This worked example follows one small protein, a binder of 63 residues, as its side chains are exchanged against a bacterial target: the large ribosomal subunit protein uL10, from Bacillota. In the ribosome, uL10 forms the base of the stalk that helps recruit translation factors. The structures and the binding effects described here all come from computation; none has been measured, and whether any of these designs really binds is unknown.

Target sequence, uL10: MISRKEKEQLVNELKEKFTKAESAILTDYRGLDVEKISELRKRLREANVEYKVVKNTLARIAAKESGLDFLEEHLVGPTAIAFSYDDPVAPAKILNKFAKEFKILEVKMGLVEGKLMSPTDINALADLPSREVLIAKALAGMQSPISGFVNVLNGPIRGLVYTLKAIQDKKSA
Starting binder sequence: DLYDFENMSLDELEELKRKHFRQSVQRIKEEIDDEDEREILYSIALSWNMRIMAEILKKRAEQ

A model of the two together, with the target as the first chain:
């Protein structure tokens, strides 16, 4: 049993995580043992994702005080949260892969880049091809408003974009 | 469905029980600094220890 002051400290810690995280994905770990939770934590940590088993009463308070009241209905049963502070997609990919391997882990919902996501949305996010993700990141580094439009490009169209850019660069020289 | 208890022998169940709890406690000690999270994880470890014992008793009753 923890004191009122200790509860306040834990709530404040969770509030900081909710504020700082680029994504937070809630999972139900019912049916996993400590070894499997540890394995999942290690996979997530390799991608700089924190996985924390939480007490729902404290997490609901932290969510409410962070303006995330909509999380409260999902903070029921055995809950653990994957917090990502840099790559907002990494938790979705790792959790989805893990859930397919063991079929016990359940993704409940997520908050990704400020956007509420259902389990179906998270599954779709996890299924994005790595190639398309790499292309999108490369184009975003080109510092152009057009980079958002090219996020759906495939190989042939991407090749054309680079060819046109090379021609443009030559003209400017 | 982490464990296929039905297809495990009594010897396999007894070995699992002996090492499962010890390994869980070791993982918790090595990886978790937060006492609140440790309490939850120790509870999970104990619950699995009791579940495995129940499966051992069931298997003994069948023999």

The binder meets the target through a loop at its start, two helices and the short loop that joins them. From the first loop, the binder's Leu2 packs on the target's Gly31, Leu32, Asp33, Lys36 and Ile104. Along helix 1, His20, Ser24, Arg27, Ile28 and Glu31 face a target helix and the loop leading into it, touching Asp33, Val34, Glu35, Ser38 and Arg41. Helix 2 reaches a neighboring strand: the binder's Glu37 lies against the target's Lys52 and Val53, while Leu41, Ile44 and Trp48 run back across the target's Ile37, Tyr29, Val34 and Leu32. The site is thus mixed, with oily patches bordered by charges of both signs.

Each trial changes one or two residues of the running best, which at first is the starting design. Swaps are carried forward only when predicted binding improves; otherwise they are dropped.

Trial 1 swaps Arg27 to Ile in the middle of helix 1. The arginine forms a salt bridge with the target's Glu35 and packs on its Ser38. Predicted binding is strongly reduced, and the running best stays as it was. The model no longer settles on a placement for the binder, so there are no new contacts to read. A likely reason is that isoleucine, having no charge, cannot pair with Glu35.

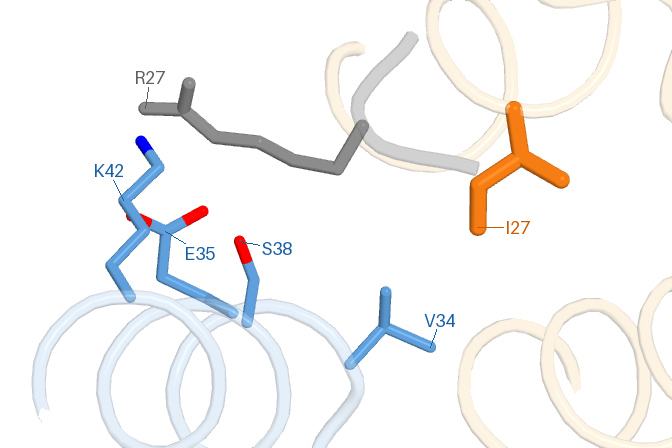
Arg27 to Ile laid onto the earlier design's pose, with the old side chain in gray, the new one in orange and the target's Val34, Glu35, Ser38 and Lys42 in blue. The close-ups each come from a single predicted structure, whose polar contacts are dashed; the text follows the consensus of the predictions, so the two can differ.

Trial 2 makes two swaps, Asp1 to Trp and Asp36 to Tyr. Asp1, at the tip of the first loop, makes only marginal contact with the target's Ile104. Asp36, at the start of helix 2, packs on the target's Leu10 and Lys55 and forms a salt bridge with Lys55. Predicted binding is reduced, so both swaps are dropped. Trp1 gains nothing at Ile104. Tyr36 packs on Ile2, Leu10 and Lys55, but its salt bridge is gone, as is the one between the binder's Glu39 and Lys55. These contacts do not settle the cause, nor which swap matters more.

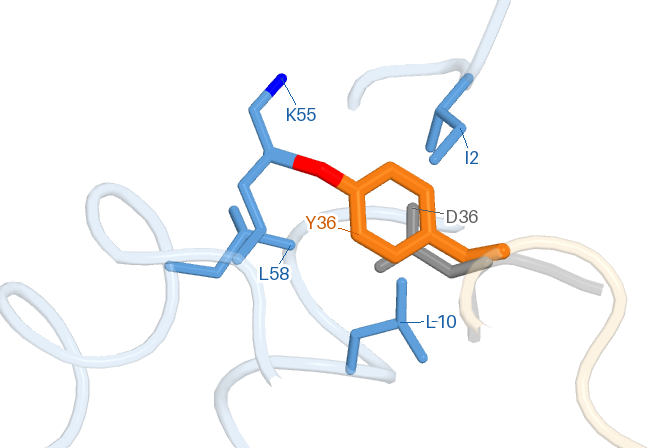
Asp36 to Tyr, beside the target's Ile2, Leu10, Lys55 and Leu58.

Trial 3 swaps Leu2 to Asn in the first loop, where the leucine packs on the target's Gly31, Leu32, Asp33, Lys36 and Ile104. The outcome is a large drop in predicted binding, and the leucine stays. The modelled complex loses any dependable arrangement. Asparagine is polar and smaller, so it probably makes a poor replacement beside oily Leu32 and Ile104.

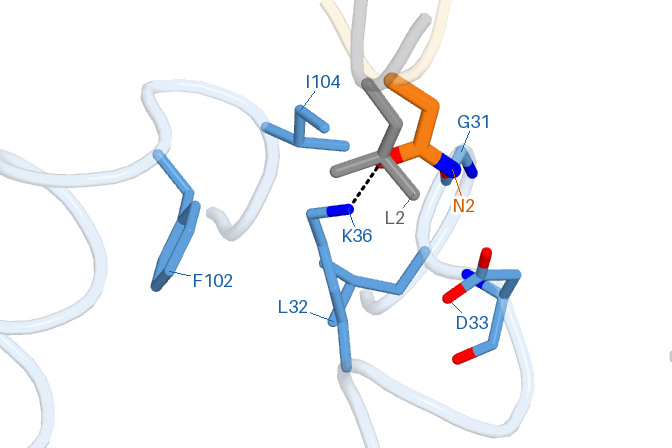
Leu2 to Asn, beside the target's Gly31, Leu32, Asp33, Lys36, Phe102 and Ile104.

Trial 4 pairs Ile32 to Tyr with Trp48 to Phe. Ile32, in the loop between the helices, packs on the target's Arg41. Trp48, on helix 2, packs on Gly31, Leu32 and Asp33, and its side chain hydrogen-bonds to the backbone of Leu32. Predicted binding is reduced, and neither swap is kept. Tyr32 still packs on Arg41 and adds a hydrogen bond to Ser38, but Phe48 keeps only Asp33. Nearby, the binder's Glu31 and Glu37 lose their salt bridges with Arg41. Phenylalanine cannot make tryptophan's hydrogen bond, which may contribute, though the pair leaves the shares unknown.

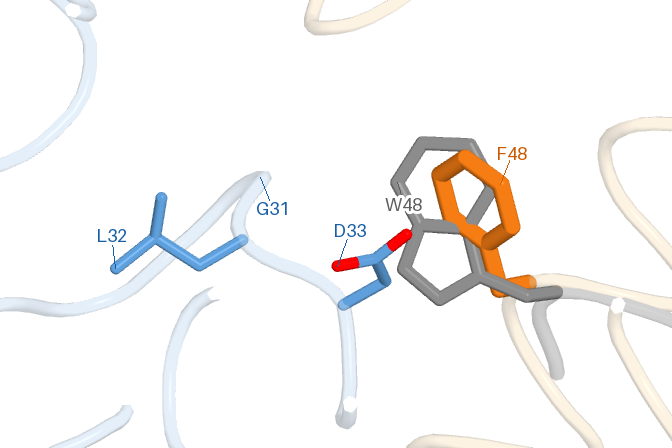
Trp48 to Phe, beside the target's Gly31, Leu32 and Asp33.

Trial 5 swaps Gln23 to Arg on helix 1. The glutamine has no lasting contact with the target. This time predicted binding is improved, and Arg23 enters the running best. The new side chain packs on the target's Glu35, while the binder's Ile44 loses its packing on Asp33. The gain plausibly comes from placing a positive charge beside a negative one.

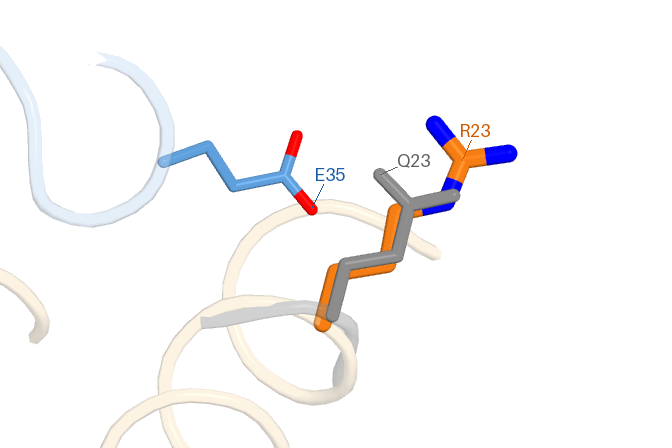
Gln23 to Arg, beside the target's Glu35.

Trial 6 combines Leu2 to Glu with Glu31 to Pro. In the running best, Leu2 packs on the target's Leu32, Asp33, Lys36 and Ile104, while Glu31, near the end of helix 1, hydrogen-bonds to Ser38 and forms a salt bridge with Arg41. Predicted binding is strongly reduced, and both swaps are dropped. No reliable placement remains to show new contacts. Proline tends to disrupt a helix and cannot replace glutamate's charge, which may be part of the cause; the effect of Glu2 cannot be separated from it.

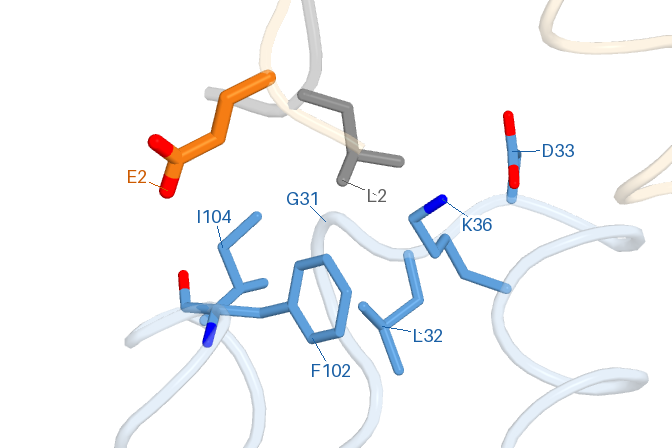
Leu2 to Glu laid onto the earlier design's pose, beside the target's Gly31, Leu32, Asp33, Lys36, Phe102 and Ile104.

Trial 7 brings Glu31 to Pro together with His20 to Arg. His20, on helix 1, packs on the target's Asp33 and hydrogen-bonds to it; Glu31 has the same contacts with Ser38 and Arg41 as before. Predicted binding again falls far, and the running best is unchanged. Once more the binder has no settled position in the model. Arginine's charge is opposite to that of Asp33, so the proline is the easier suspect, but the pair does not prove it.

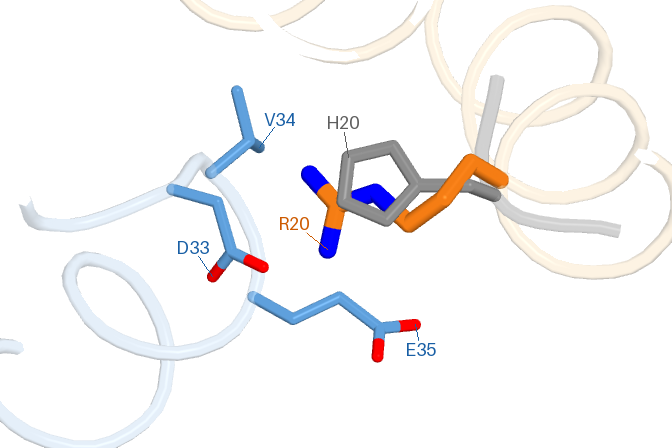
His20 to Arg laid onto the earlier design's pose, beside the target's Asp33, Val34 and Glu35.

Trial 8 swaps Leu16 to Phe on helix 1 and Arg38 to Lys on helix 2. Neither old side chain has a steady contact with the target. Predicted binding is improved, and both swaps are carried forward. Phe16 and Lys38 do not touch the target either. Instead, the binder's Tyr3 and Ile44 now pack on Asp33. The swaps may act indirectly, through the binder's own packing, but the contacts do not show how, or which of the two matters.

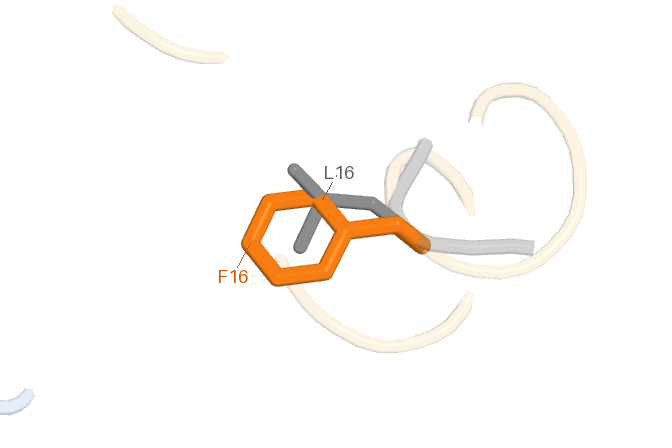
Leu16 to Phe, with no target residue close enough to be drawn.

Trial 9 swaps Asp36 to Asn and Glu39 to Met on helix 2. Both acids form salt bridges with the target's Lys55, and Asp36 also packs on Leu10 and Lys55. Predicted binding is essentially unchanged, so the running best keeps its acids. Asn36 packs only on Leu10, and Met39 has no steady contact. The charge pairs with Lys55 therefore seem to contribute little here, perhaps because that lysine lies at the edge of the site.

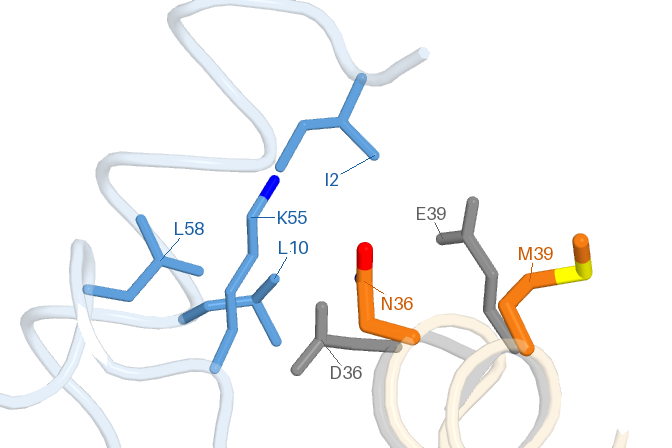
Asp36 to Asn and Glu39 to Met, near the target's Ile2, Leu10, Lys55 and Leu58.

Trial 10 swaps Asp1 to Pro and Ile32 to Val. Asp1 has a marginal contact with the target's Ile104, and Ile32 packs on Arg41. Predicted binding is about the same, and neither swap is adopted. Pro1 touches nothing steadily, and Val32 has only a faint contact with Arg41. Valine is a slightly smaller oily side chain, so the change in character is modest.

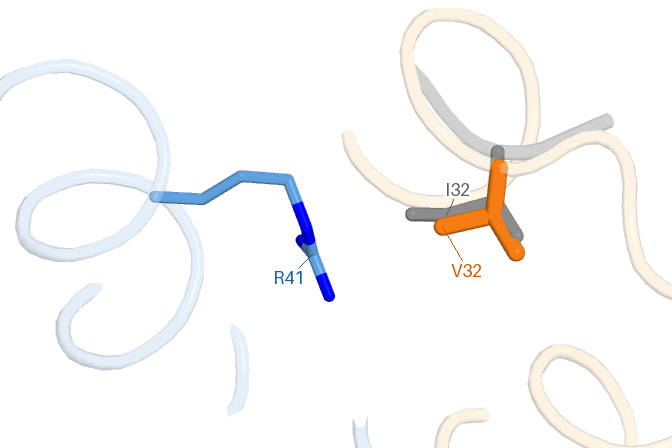
Ile32 to Val, beside the target's Arg41.

Trial 11 swaps Ser24 to Leu on helix 1, where the serine packs on the target's Val34. Predicted binding is strongly reduced, and Ser24 remains. The model finds no trustworthy placement for the variant. Although leucine is oily like Val34, it is much larger than serine, and there may not be room for it between the helices.

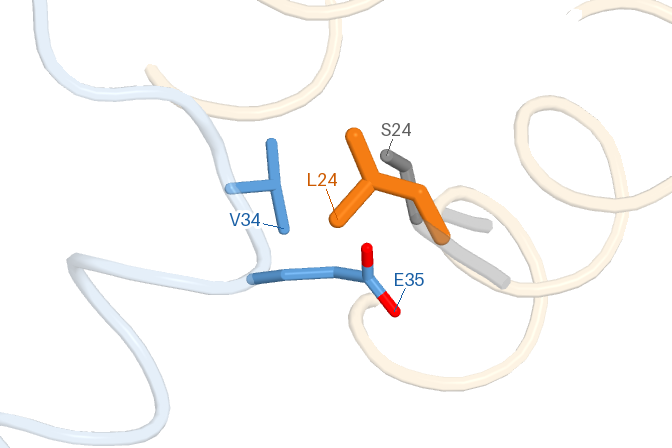
Ser24 to Leu laid onto the earlier design's pose, beside the target's Val34 and Glu35.

Trial 12 swaps Glu37 to Leu on helix 2. The glutamate forms salt bridges with the target's Arg41 and Lys52, packs on Lys52 and Val53, and hydrogen-bonds through its side chain to the backbone of Val53. A large loss of predicted binding follows, and the glutamate stays. The complex is no longer modelled in a definite arrangement. Leucine can offer neither the charge nor the hydrogen bond, which probably explains much of the loss.

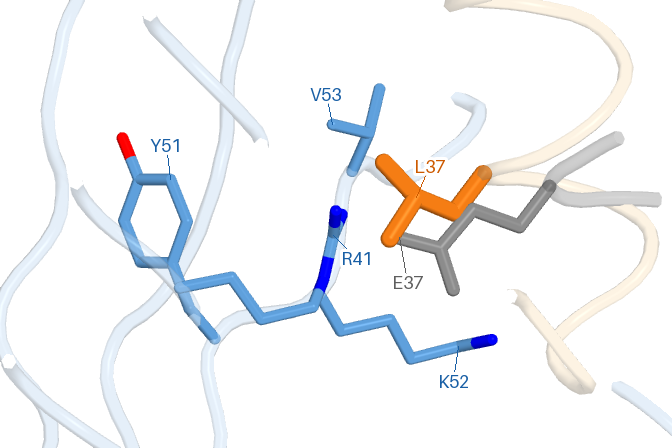
Glu37 to Leu laid onto the earlier design's pose, beside the target's Arg41, Tyr51, Lys52 and Val53.

Trial 13 joins Leu2 to Asn with Ile44 to Phe. Leu2 packs on the target's Leu32, Asp33, Lys36 and Ile104; Ile44, on helix 2, packs on Tyr29, Asp33 and Val34. Predicted binding is strongly reduced, and both swaps are discarded. No new contacts can be read with any assurance. Polar Asn2 again replaces an oily contact and was costly alone in trial 3, so this result says little about Phe44 itself.

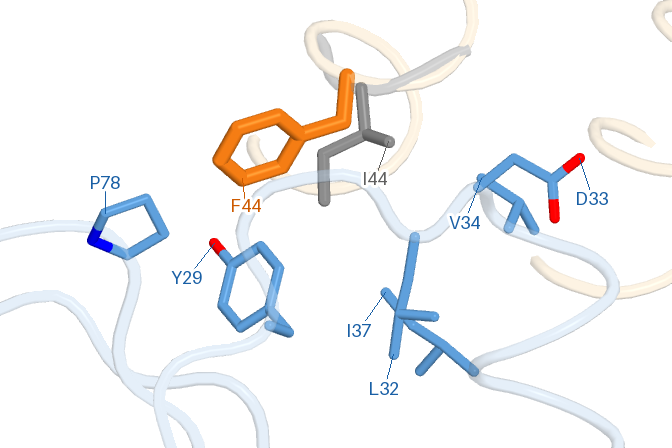
Ile44 to Phe laid onto the earlier design's pose, beside the target's Tyr29, Leu32, Asp33, Val34, Ile37 and Pro78.

Trial 14 swaps Asp34 to Leu in the loop between the helices. The aspartate forms a salt bridge with the target's Lys52, though it also lies near Glu13, a like charge. Predicted binding is strongly reduced, and Asp34 is retained. The binder shifts on the target, and Leu34 finds no steady contact. Ile32 loses its packing on Arg41, and Asp36 its salt bridge with Lys55. The likely reason is that leucine cannot pair with Lys52.

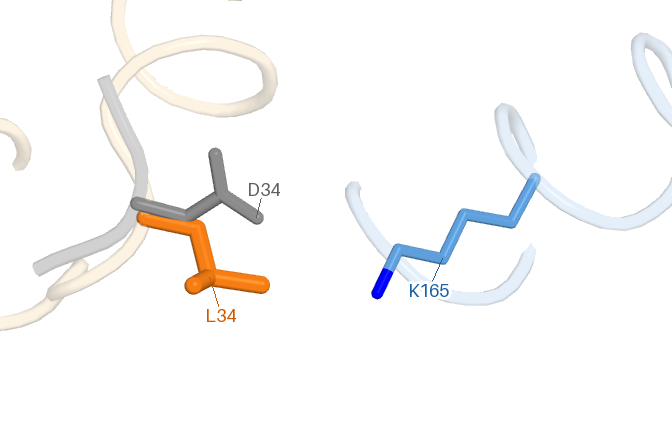
Asp34 to Leu, with the old binder laid onto the new pose and the target's Lys165 drawn.

Trial 15 swaps Arg27 to Ile and Glu37 to Trp. In the running best, Arg27 packs on the target's Ser38 and lies near the like charge of Lys42. Glu37 still has its salt bridges with Arg41 and Lys52, its packing on Lys52 and Val53, and its hydrogen bond to the backbone of Val53. Predicted binding is improved, and both swaps join the running best. Ile27 packs on Val34 and Glu35. Trp37 packs on Tyr29, Ile37, Arg41, Tyr51, Val53 and Ala80, and its side chain hydrogen-bonds to the backbone of Tyr51. Asp36 now pairs with Lys52, as Asp34 no longer does, and Glu31 loses its salt bridge with Arg41. Tryptophan's large aromatic surface probably helps to offset the lost charge pairs, but the two swaps were not tested apart on this background.

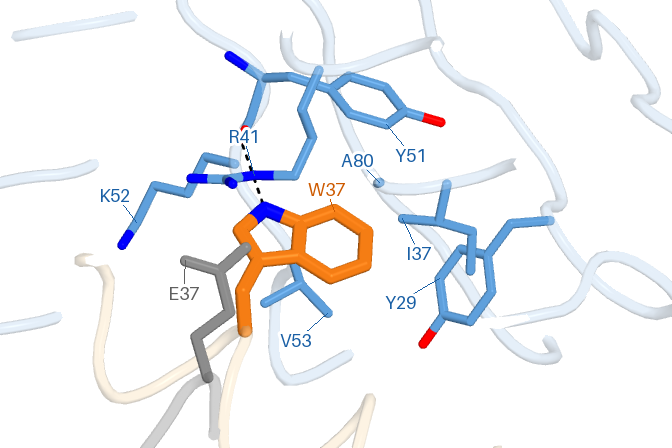
Glu37 to Trp, with the old binder laid onto the new pose, beside the target's Tyr29, Ile37, Arg41, Tyr51, Lys52, Val53 and Ala80.

Trial 16 swaps Ile27 to Asn, at the position just changed, where the isoleucine packs on the target's Val34 and Glu35. Predicted binding is strongly reduced, and Ile27 stays. The variant has no well-defined placement. Asparagine's polar side chain is probably a poor match for oily Val34.

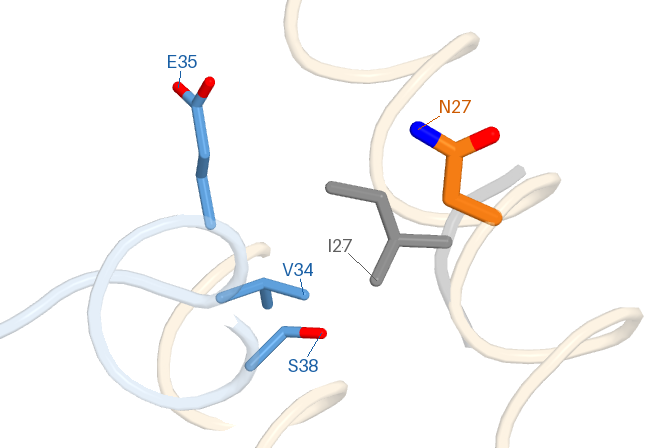
Ile27 to Asn laid onto the earlier design's pose, beside the target's Val34, Glu35 and Ser38.

Trial 17 swaps Leu2 to Phe and His20 to Tyr. Leu2 packs on the target's Leu32, Asp33, Lys36 and Ile104, and His20 packs on Asp33 and hydrogen-bonds to it. Predicted binding is strongly reduced, and the running best is left alone. Phe2 gives up Asp33 but reaches Phe102, and Tyr20 keeps both of its predecessor's contacts. Elsewhere, Arg23 loses its packing on Glu35. So much contact survives that these changes do not explain the size of the drop.

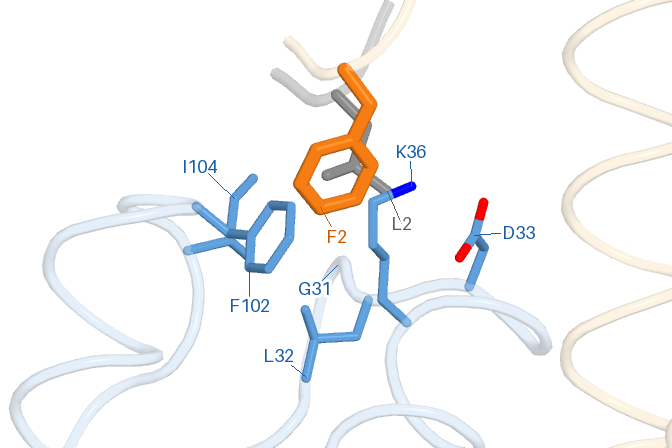
Leu2 to Phe, beside the target's Gly31, Leu32, Asp33, Lys36, Phe102 and Ile104.

Trial 18 swaps Asp36 to Thr and Leu41 to Arg on helix 2. Asp36 forms a salt bridge with the target's Lys52, and Leu41 packs on Val34 and Ile37. Predicted binding is strongly reduced, and both old residues stay. The model cannot place this variant consistently. Arginine would bring a charge to an oily patch, a plausible cause, though the loss of Asp36's charge may also count.

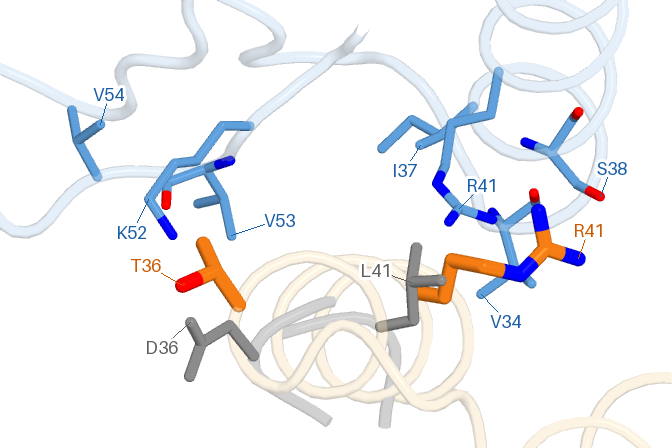
Leu41 to Arg and Asp36 to Thr laid onto the earlier design's pose, beside the target's Val34, Ile37, Ser38, Arg41, Lys52, Val53 and Val54.

Trial 19 swaps Arg23 to Asp on helix 1 and Trp48 to Leu on helix 2. Arg23 packs on the target's Glu35 and now also forms a salt bridge with it. Trp48 packs on Asp33, and its side chain hydrogen-bonds to the backbone of Leu32. Predicted binding is strongly reduced, and neither swap is kept. The variant has no dependable position on the target. Asp23 would set a negative charge near Glu35, and Leu48 could not make the hydrogen bond; either may contribute, and the pair does not divide the blame.

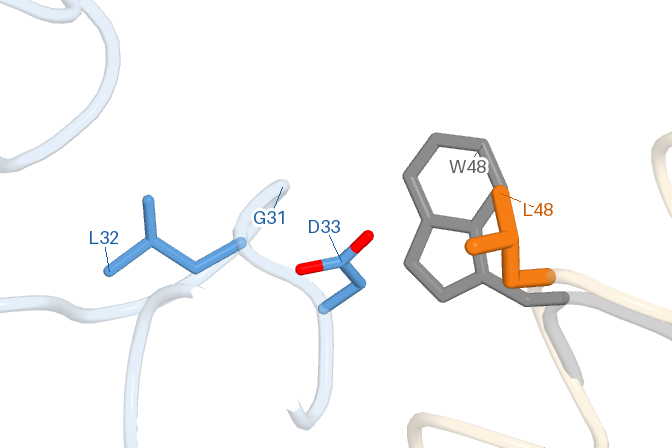
Trp48 to Leu laid onto the earlier design's pose, beside the target's Gly31, Leu32 and Asp33.

The overall best is therefore the design from trial 15. It differs from the start by Leu16 to Phe, Gln23 to Arg, Arg27 to Ile, Glu37 to Trp and Arg38 to Lys, and its predicted binding is far better than that of the starting design.

Final binder sequence: DLYDFENMSLDELEEFKRKHFRRSVQIIKEEIDDEDWKEILYSIALSWNMRIMAEILKKRAEQ

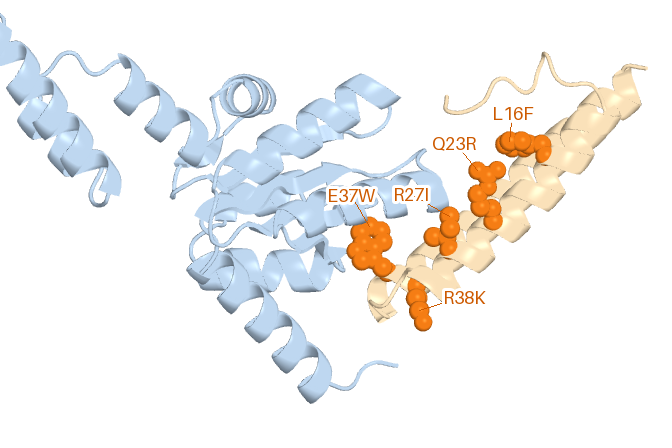
The whole final complex, with the target in pale blue, the binder in pale orange and the side chains that differ from the start shown as orange spheres.

What does this target want from a binder? The predictions favor oily side chains where the binder crosses the target's Val34, Ile37 and Leu32. Leucine is the best residue tried at position 2: asparagine alone is costly, and glutamate and phenylalanine fare badly in pairs. Isoleucine at 27 suits the final design, where asparagine is strongly unfavorable, yet the same isoleucine was costly in the starting design, so its value depends on its surroundings. Leu41 and Ile44 also belong to this oily face, though their replacements were tried only alongside other swaps. Position 24 favors a small side chain, since leucine is poorly tolerated there.

Near the strand, position 37 favors a side chain that can do more than fill space. Glutamate offers charge and a hydrogen bond, and tryptophan offers broad aromatic packing and a hydrogen bond, whereas leucine does poorly. Tryptophan was tested only together with Ile27. Trp48 also seems worth keeping for its hydrogen bond to the backbone of Leu32, although both of its replacements came in pairs.

Charge should answer charge. Arginine at 23 suits the target's Glu35, and an acid at 34 is favored over leucine, even though the final design meets Lys52 through Asp36 instead. His20 is well placed beside Asp33, but its replacements were never isolated. By contrast, the acids facing Lys55 look dispensable, and valine at 32 appears tolerable.

The predictions advise against polar residues in the oily patch, a bulkier residue at 24 and, more tentatively, proline at 31 within helix 1. They also suggest testing paired swaps separately before crediting either one.